The starting design is a nanobody that lies against a mostly helical face of a DUF86 domain-containing protein from a Betaproteobacteria bacterium. All structures and binding effects described here are computed, not measured.

Target: MNVEELKRRAITFEEELKAICDQSPEATAFAKYEPIVEVIRRAKAGQIVGPEQIPGMHYWHFETEILWKYEAMAEAFSRFSLLLSGLER

Starting nanobody: QVQLVESGGGLAKPGGSLRLSCVATGTGFRYNRRGWYRQAPGKDRELVAEITYDGKTNYADSVKGRFTISRDDAKNAVYLQMSDLKSEDTAVYYCNIRKYDLVNGVLLRLDYWGQGTRVTVSS

This is the structural model for those sequences.
């Protein structure tokens, strides 16, 4: 697990979440989604040392448009989740 | 699977016009970025034009004012209107679609490319 790169990607992802947070009720809800908030906090603190998955993402993907409507946020999350999962070294 | 089919390439004279078309098969393209790239012999592939899901456009400096990108979401299509063609526009033109998809908790960025359509500008 590249802890320093994961921290950098978490910071970028958090920045993009803040940028969209007030643009819709769905964006506000996603930005406050506790598993997302918690995993970002732990990644920034260097506390994630092995692969993880974020719970509940099926809802956000299939029941909302959040993961593809805001492209800069979607890219930041894509990069973060790829490294978090262990699919990227 | 997603397939992209480019058409509209061919031979043009300097100052002429061509219209490239790219039609995609598949689903979920409403919110995807779409673009046109080109590759001249011996050069790297370069961005020509791109259009976001909400219609915002970006162009390479070399084509600004001469080329126009547009999209038709009902037909799953993207277009490149090329005007005032120059010999330096000679290249193979590729359509690109960028999609985000959730697979096993990972949001993957997927780029789809067509096989290309040749544009030749010569007197």
């Amino acid at each position: 697990m590249n802890v320093e790169e994961l921290k950098r990607r978490a910071i970028t992802f958090e920045e993009e979440l803040k940028a969209i947070c007030d643009q819709s009720p769905e964006a506000t809800a996603f930005a406050k989604y506790e598993p997302i908030v918690e995993v970002i906090r732990r990644a920034k603190a260097g506390q994630i040392v092995g692969p993880e998955q974020i719970p509940g993402m099926h809802y956000w993907h299939f029941e909302t448009e959040i993961l593809w409507k805001y492209e800069a946020m979607a890219e930041a999350f894509s990069r973060f989740s790829l490294l978090l999962s262990g699919l990227e070294r | 699977q997603v397939q992209l089919v480019e058409s509209g390439g061919g031979l043009a004279k300097p100052g002429g016009s061509l219209r490239l078309s790219c039609v995609a098969t598949g689903t979920g393209f409403r919110y995807n970025r779409r673009g046109w790239y080109r590759q001249a012999p011996g050069k790297d592939r370069e961005l020509v034009a791109e259009i976001t899901y909400d219609g915002k456009t970006n162009y390479a400096d070399s084509v600004k004012g001469r080329f126009t990108i547009s999209r038709d979401d009902a037909k799953n299509a993207v277009y490149l209107q090329m005007s005032d063609l120059k010999s330096e526009d000679t290249a193979v033109y590729y359509c690109n679609i960028r999609k985000y998809d959730l697979v096993n908790g990972v949001l993957l960025r997927l780029d789809y490319w067509g096989q290309g359509t040749r544009v030749t500008v010569s007197s």

Residues are numbered sequentially along each chain, without an antibody scheme. The binder's CDR1 and CDR2 meet target E65, W68 and K69 through Y31 and Y53, while its CDR3 lays Y100, L102, V106 and L107 along the neighbouring surface. Three binder arginines form salt bridges: R33 and R98 with target E71, and R109 with target E75. Each mutant is compared with the parent, meaning the best design so far.

The CDR3 mutant Y100H/G105T is predicted to underperform the parent. Y100 lies against target E71, A74, E75 and S78, whereas G105 only grazes target S81. The mutant cannot be placed reliably, so the cost may come from the smaller, more polar ring, the loss of glycine's flexibility, or both.

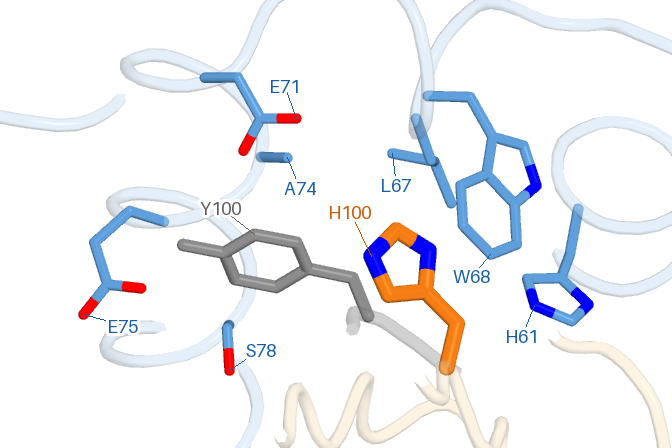
Y100H near target E71, A74, E75 and S78, with the old side chain gray, the new one orange and target residues blue. Dashes in these pictures mark polar contacts in a single prediction; the text goes by what most predictions agree on, which may be fewer bonds.

In a word, the prediction for G28I/F29Y/Y31I/D101R is better, and it becomes the parent. The replaced residues themselves lose contacts: Y31 gives up target E65 and K69, and D101 its hydrogen bond to target H61. However, binder R30 now meets target F62 and W68, and binder N32 hydrogen-bonds to the W68 backbone. CDR1 may be reseating, though no single replacement can be credited.

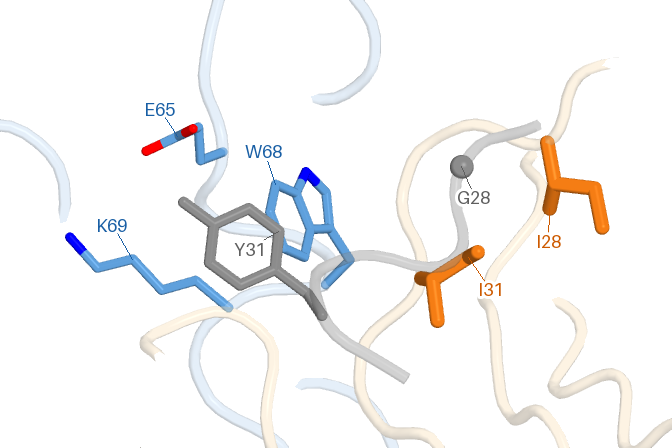
Y31I and G28I, with target E65, W68 and K69.

K99T, in CDR3, brings a predicted improvement and is carried forward. Neither lysine nor threonine touches the target steadily. Elsewhere, binder R30 moves from target F62 to H61, and binder V106 leaves target L87. These shifts do not explain the gain, which may reflect the loop's own conformation.

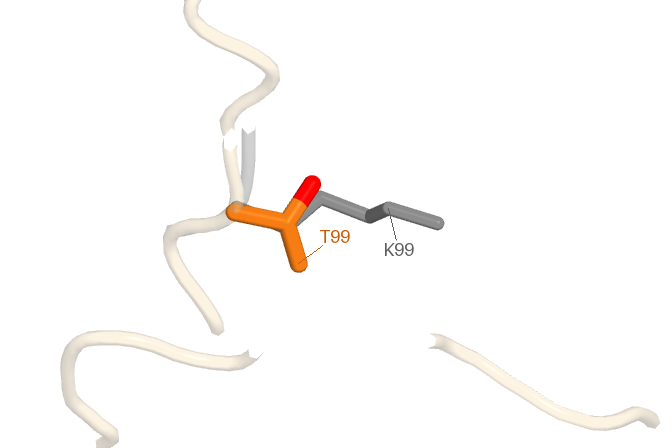
K99T, with no target residue close enough to draw.

With Y100F, the modelled binder is likely on par with the parent, which stays. Removing the hydroxyl ends a hydrogen bond to target E75, but the ring keeps target W68 and A74 and adds E71. The hydroxyl therefore seems dispensable.

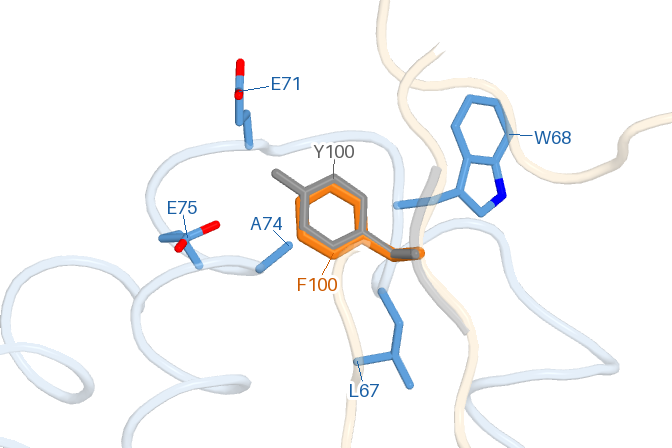
Y100F among target L67, W68, E71, A74 and E75.

When CDR1 carries R30L, the hold on the target is expected to loosen, and the replacement is dropped. Arginine rests on target H61 and W68 and hydrogen-bonds to the H61 backbone. Leucine keeps only W68, suggesting that this site needs reach and a hydrogen-bond donor as well as hydrocarbon surface.

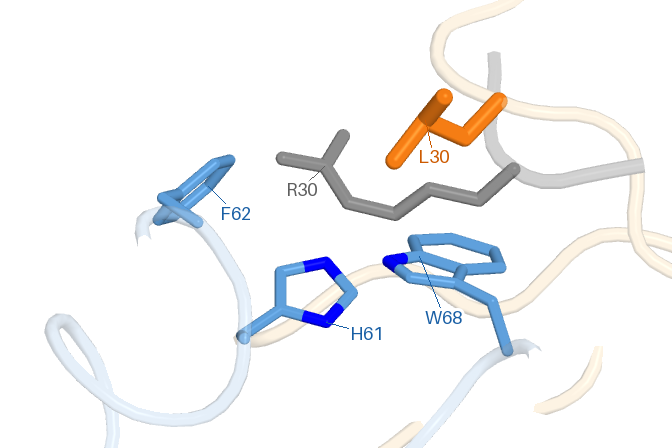
R30L beside target H61, F62 and W68.

The CDR3 mutant R98D is predicted to fall far below the parent. A salt bridge with target E71 gives way to two carboxylates close together, and their repulsion is the likely cause. Binder R30, N32 and Y100 also lose contacts, so the disturbance seems to spread. R98 stays.

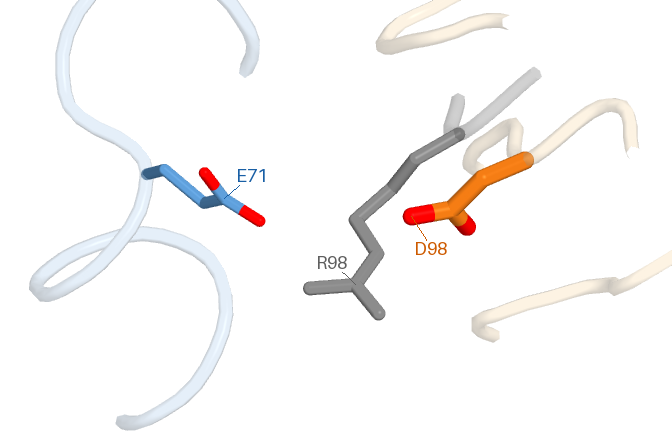
R98D next to target E71.

For Y53L/R98Y/N104Q, the computed verdict is worse, and the parent stands. In CDR2, leucine keeps target W68 but loses K69. Y98 offers target E71 a neutral hydrogen bond in place of a salt bridge, and binder residue 104 loses its backbone hydrogen bond to target Q53. The lost charge pair is a plausible cause, but is not isolated here.

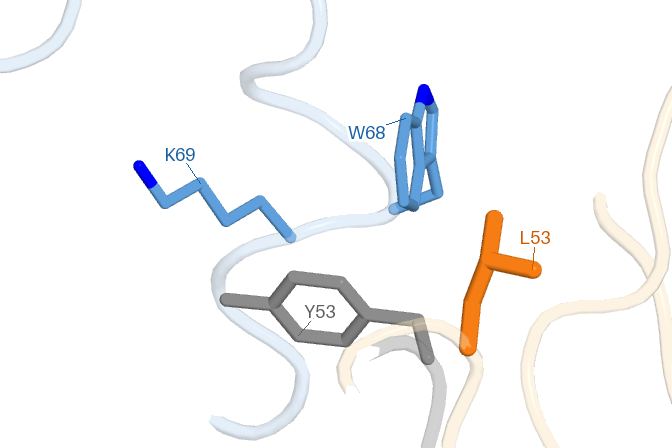
Y53L beside target W68 and K69.

D54V/L108F improves on the parent in predicted affinity and succeeds it. In CDR2, valine meets target K69, where aspartate had no steady contact. In CDR3, L108 only brushes target S78, whereas phenylalanine covers target L82 and L87. Binder Y29 also settles against target F62 and W68, hydrogen-bonding to the F62 backbone. Added nonpolar contact probably outweighs the few contacts lost elsewhere, though the two replacements cannot be separated.

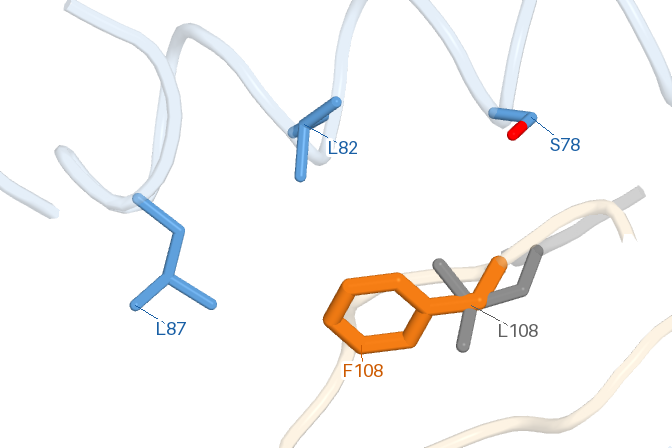
L108F with target S78, L82 and L87.

Y53F is likely to bind about as tightly as the parent in the model, and is not adopted. Binder Y53 now hydrogen-bonds to target E65 and lies against E65, W68 and K69. Phenylalanine loses the bond but keeps all three neighbours, so the ring appears to do most of the work.

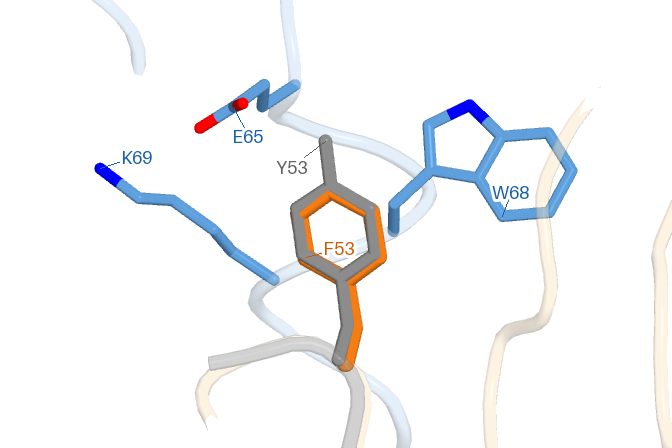
Y53F against target E65, W68 and K69.

With N32A/Y100F/N104G, the hold is expected to tighten, making this the new parent. Alanine in CDR1 stays against target W68 but gives up asparagine's backbone hydrogen bond and its contact with target E71. F100 again trades the E75 hydrogen bond for contact with E71. Beside the flexible G104, binder G105 gains a backbone hydrogen bond to target Q53. Since Y100F alone was neutral earlier, the gain may lie with the smaller residues or with the combination.

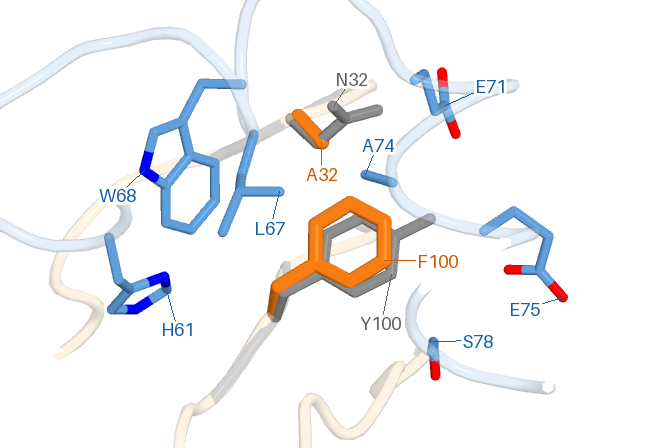
Y100F and N32A, with target residues including W68, E71, A74 and E75.

R33H/R109N is predicted to underperform the parent by a wide margin and is discarded. The arginines, in CDR1 and CDR3, form salt bridges with target E71 and E75 respectively. Their replacements are shorter and largely uncharged, and no dependable binding geometry emerges. Losing two charge pairs at once is the likely reason.

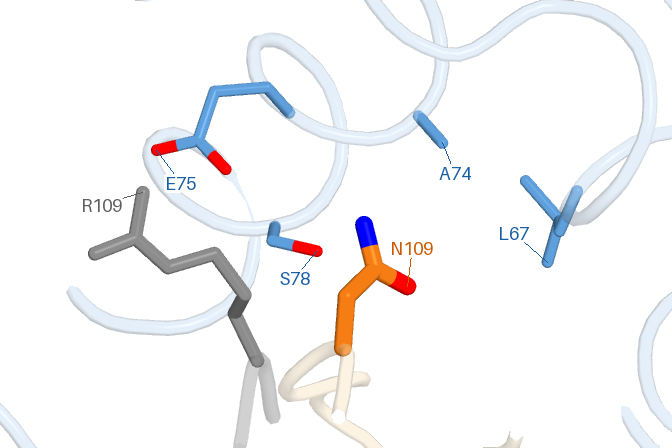
R109N near target L67, A74, E75 and S78.

The prediction for T99H/F100Y comes out worse, leaving the parent in place. Histidine loses threonine's faint contact with target W68. Y100 hydrogen-bonds to target E71 and E75 but leaves W68, and binder Y29 loses both F62 and W68 on the target. Tyrosine was tolerated at position 100 before, so H99 or the pairing may be responsible. Extra hydrogen bonds need not make up for lost aromatic contact.

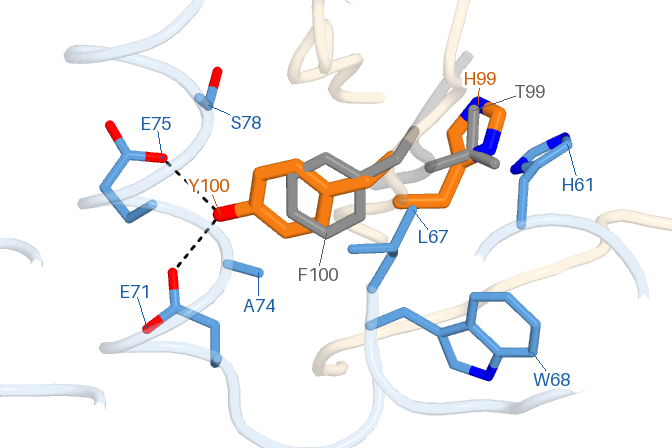
F100Y and T99H, with target residues including W68, E71 and E75.

A32P causes a steep decline in predicted affinity and is set aside. Alanine sits against target W68, while the proline mutant yields no trustworthy pose. Proline restricts the backbone and removes its amide hydrogen, either of which could distort CDR1.

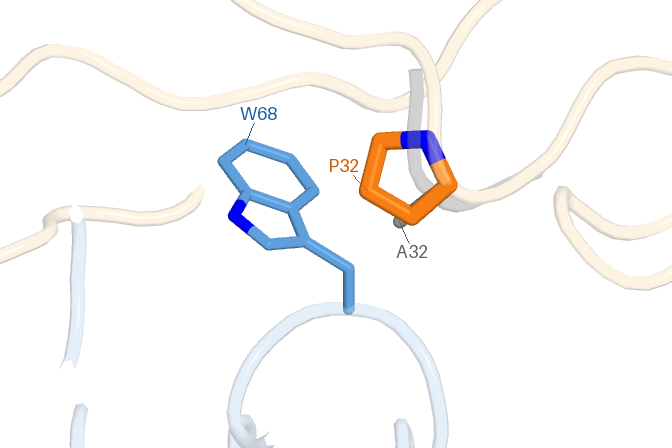
A32P, superimposed on the parent's pose, beside target W68.

With A32V, the modelled binder is likely far looser than the parent, so alanine stays. Again the contact with target W68 gives way to an uncertain placement. Size alone is a poor explanation, because the larger asparagine was accommodated. Branching at the beta carbon may crowd the site or strain the loop.

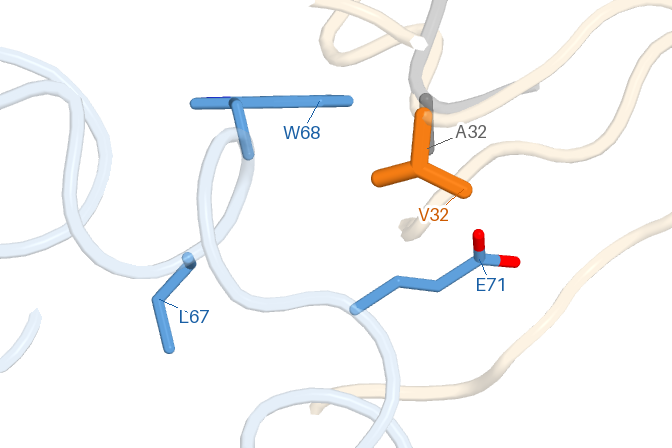
A32V, superimposed on the parent's pose, with target L67, W68 and E71.

When CDR3 carries R101L/G104L, the hold is expected to stay about the same, and the parent is kept. Position 101 skims target H61 and position 104 skims target Q53, both before and after. Binder G105 loses its hydrogen bond to Q53 without evident cost. Leucines at these peripheral sites apparently find little to bury.

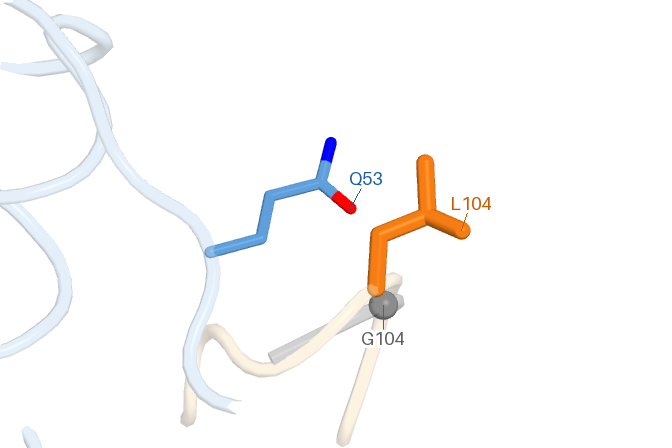
G104L near target Q53.

F100T/L107I is predicted to perform far worse than the parent and is dropped. T100 hydrogen-bonds to target H61 but abandons W68, E71 and A74. Isoleucine keeps target L67 and F77 and adds H61, but loses side-chain contact with A74 and S78 and the backbone bond to S81. The salt bridge from binder R98 to target E71 also disappears, suggesting that the centre of CDR3 has shifted.

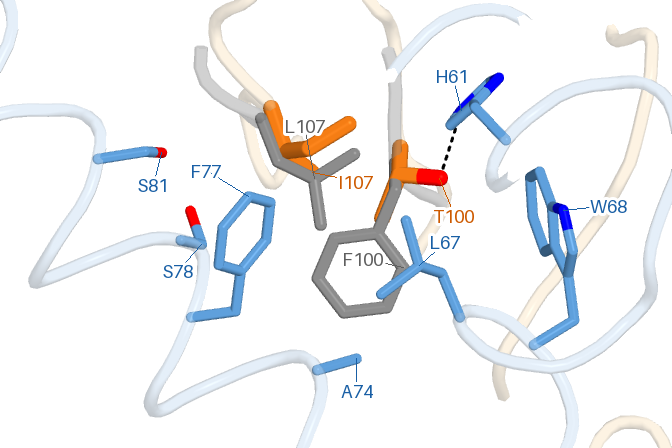
L107I and F100T, with target residues including L67, W68, A74, F77 and S78.

For Y29R/F100M, the computed verdict is much worse, and neither replacement is kept. Arginine finds no steady partner where Y29 engaged target F62 and W68. Methionine keeps target W68 and A74 and exchanges E71 for L67. Binder R30 also loses a hydrogen bond to the backbone of target T64. Flexible chains seem poor substitutes for these rings, though their separate costs are unknown.

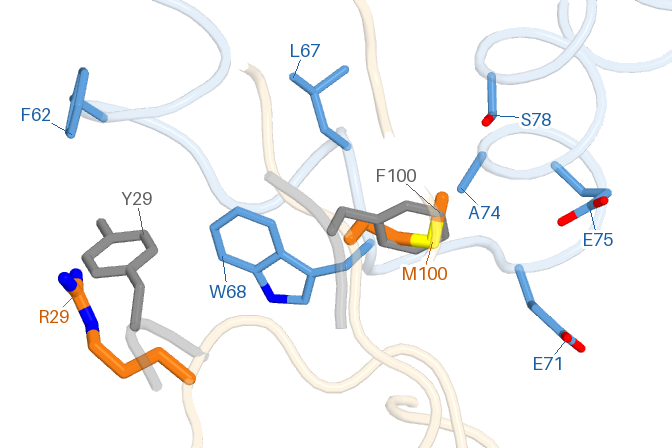
F100M and Y29R, with target residues including F62, L67, W68 and A74.

A32T/T99R/F108L shows a large predicted decline from the parent and is not retained. The original residues touch target W68 from positions 32 and 99, and target L82 and L87 from position 108, but the mutant's placement is unresolved. Threonine is beta-branched like valine, which makes position 32 a suspect. The long residue at 99 and the lost ring at 108 may also contribute.

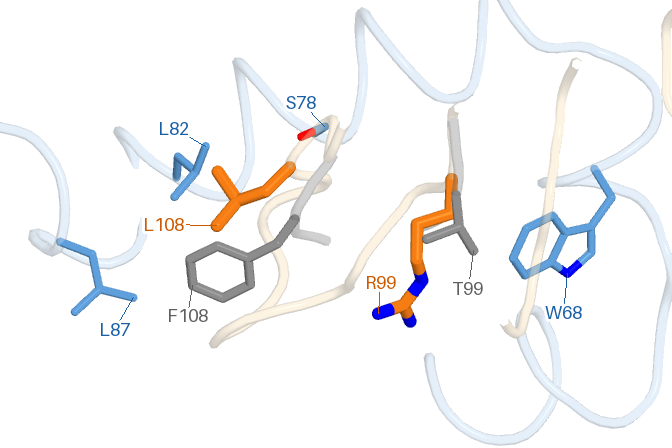
F108L and T99R, superimposed on the parent's pose, with target W68, S78, L82 and L87.

Y29F/Y53I/F100Y/L102G is likely far looser than the parent in the model, and is dropped. F29 no longer engages target F62 or W68, hinting that the tyrosine hydroxyl holds this ring in place. Binder I53 keeps only target K69, and G102 gives up leucine's contact with target M57 and most of that with H61. Y100 adds contacts with target E75 and S78, apparently too little to offset these losses.

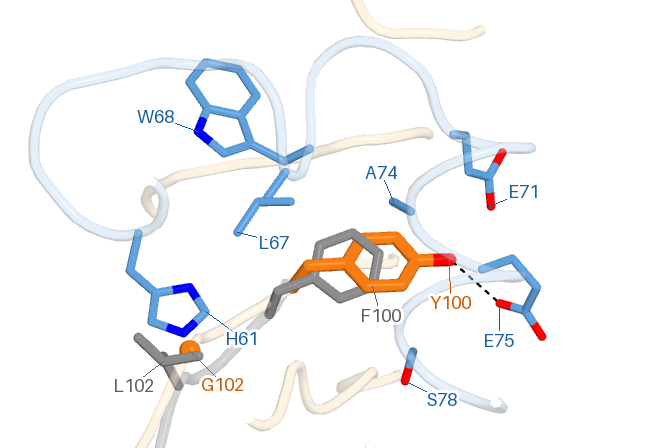
F100Y and L102G, with target residues including H61, W68, E75 and S78.

The best design overall is the parent established by N32A/Y100F/N104G, which also carries G28I/F29Y/Y31I/D101R, K99T and D54V/L108F. It is predicted to bind far better than the starting design, with a confidently modelled interface.

Final nanobody: QVQLVESGGGLAKPGGSLRLSCVATGTIYRIARRGWYRQAPGKDRELVAEITYVGKTNYADSVKGRFTISRDDAKNAVYLQMSDLKSEDTAVYYCNIRTFRLVGGVLFRLDYWGQGTRVTVSS

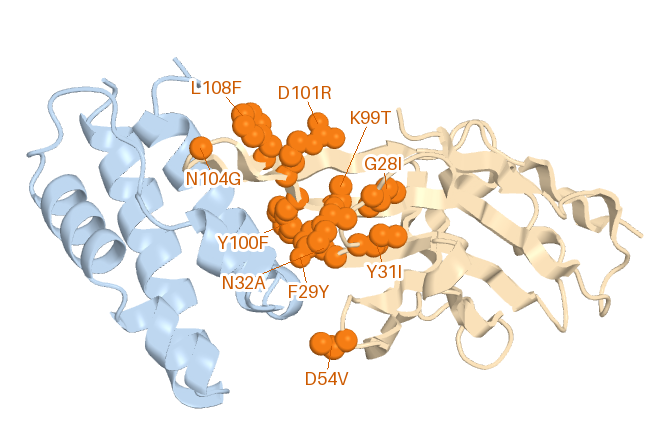
The whole final complex, with the target pale blue, the binder pale orange and side chains that differ from the start as orange spheres.

The predictions favor a binder that surrounds target W68 and matches the nearby glutamates with positive charge. Around W68, they favor tyrosine at binder position 29, arginine at 30, alanine at 32, and phenylalanine or tyrosine at 53 and 100. Arginines at 33 and 98 pair with target E71, and one at 109 with target E75. Nonpolar residues complete the interface: V54 against target K69, L102 against M57 and H61, L107 among L67, A74, F77 and S78, and V106 and F108 over L82 and L87. Several of these preferences rest on combined replacements. Threonine is favored over lysine at binder position 99, while 101 and 104 appear tolerant. The predictions disfavor negative charge facing target E71, loss of the interface arginines, proline or beta-branching at binder position 32, and exchanging the contacting rings for small or flexible side chains.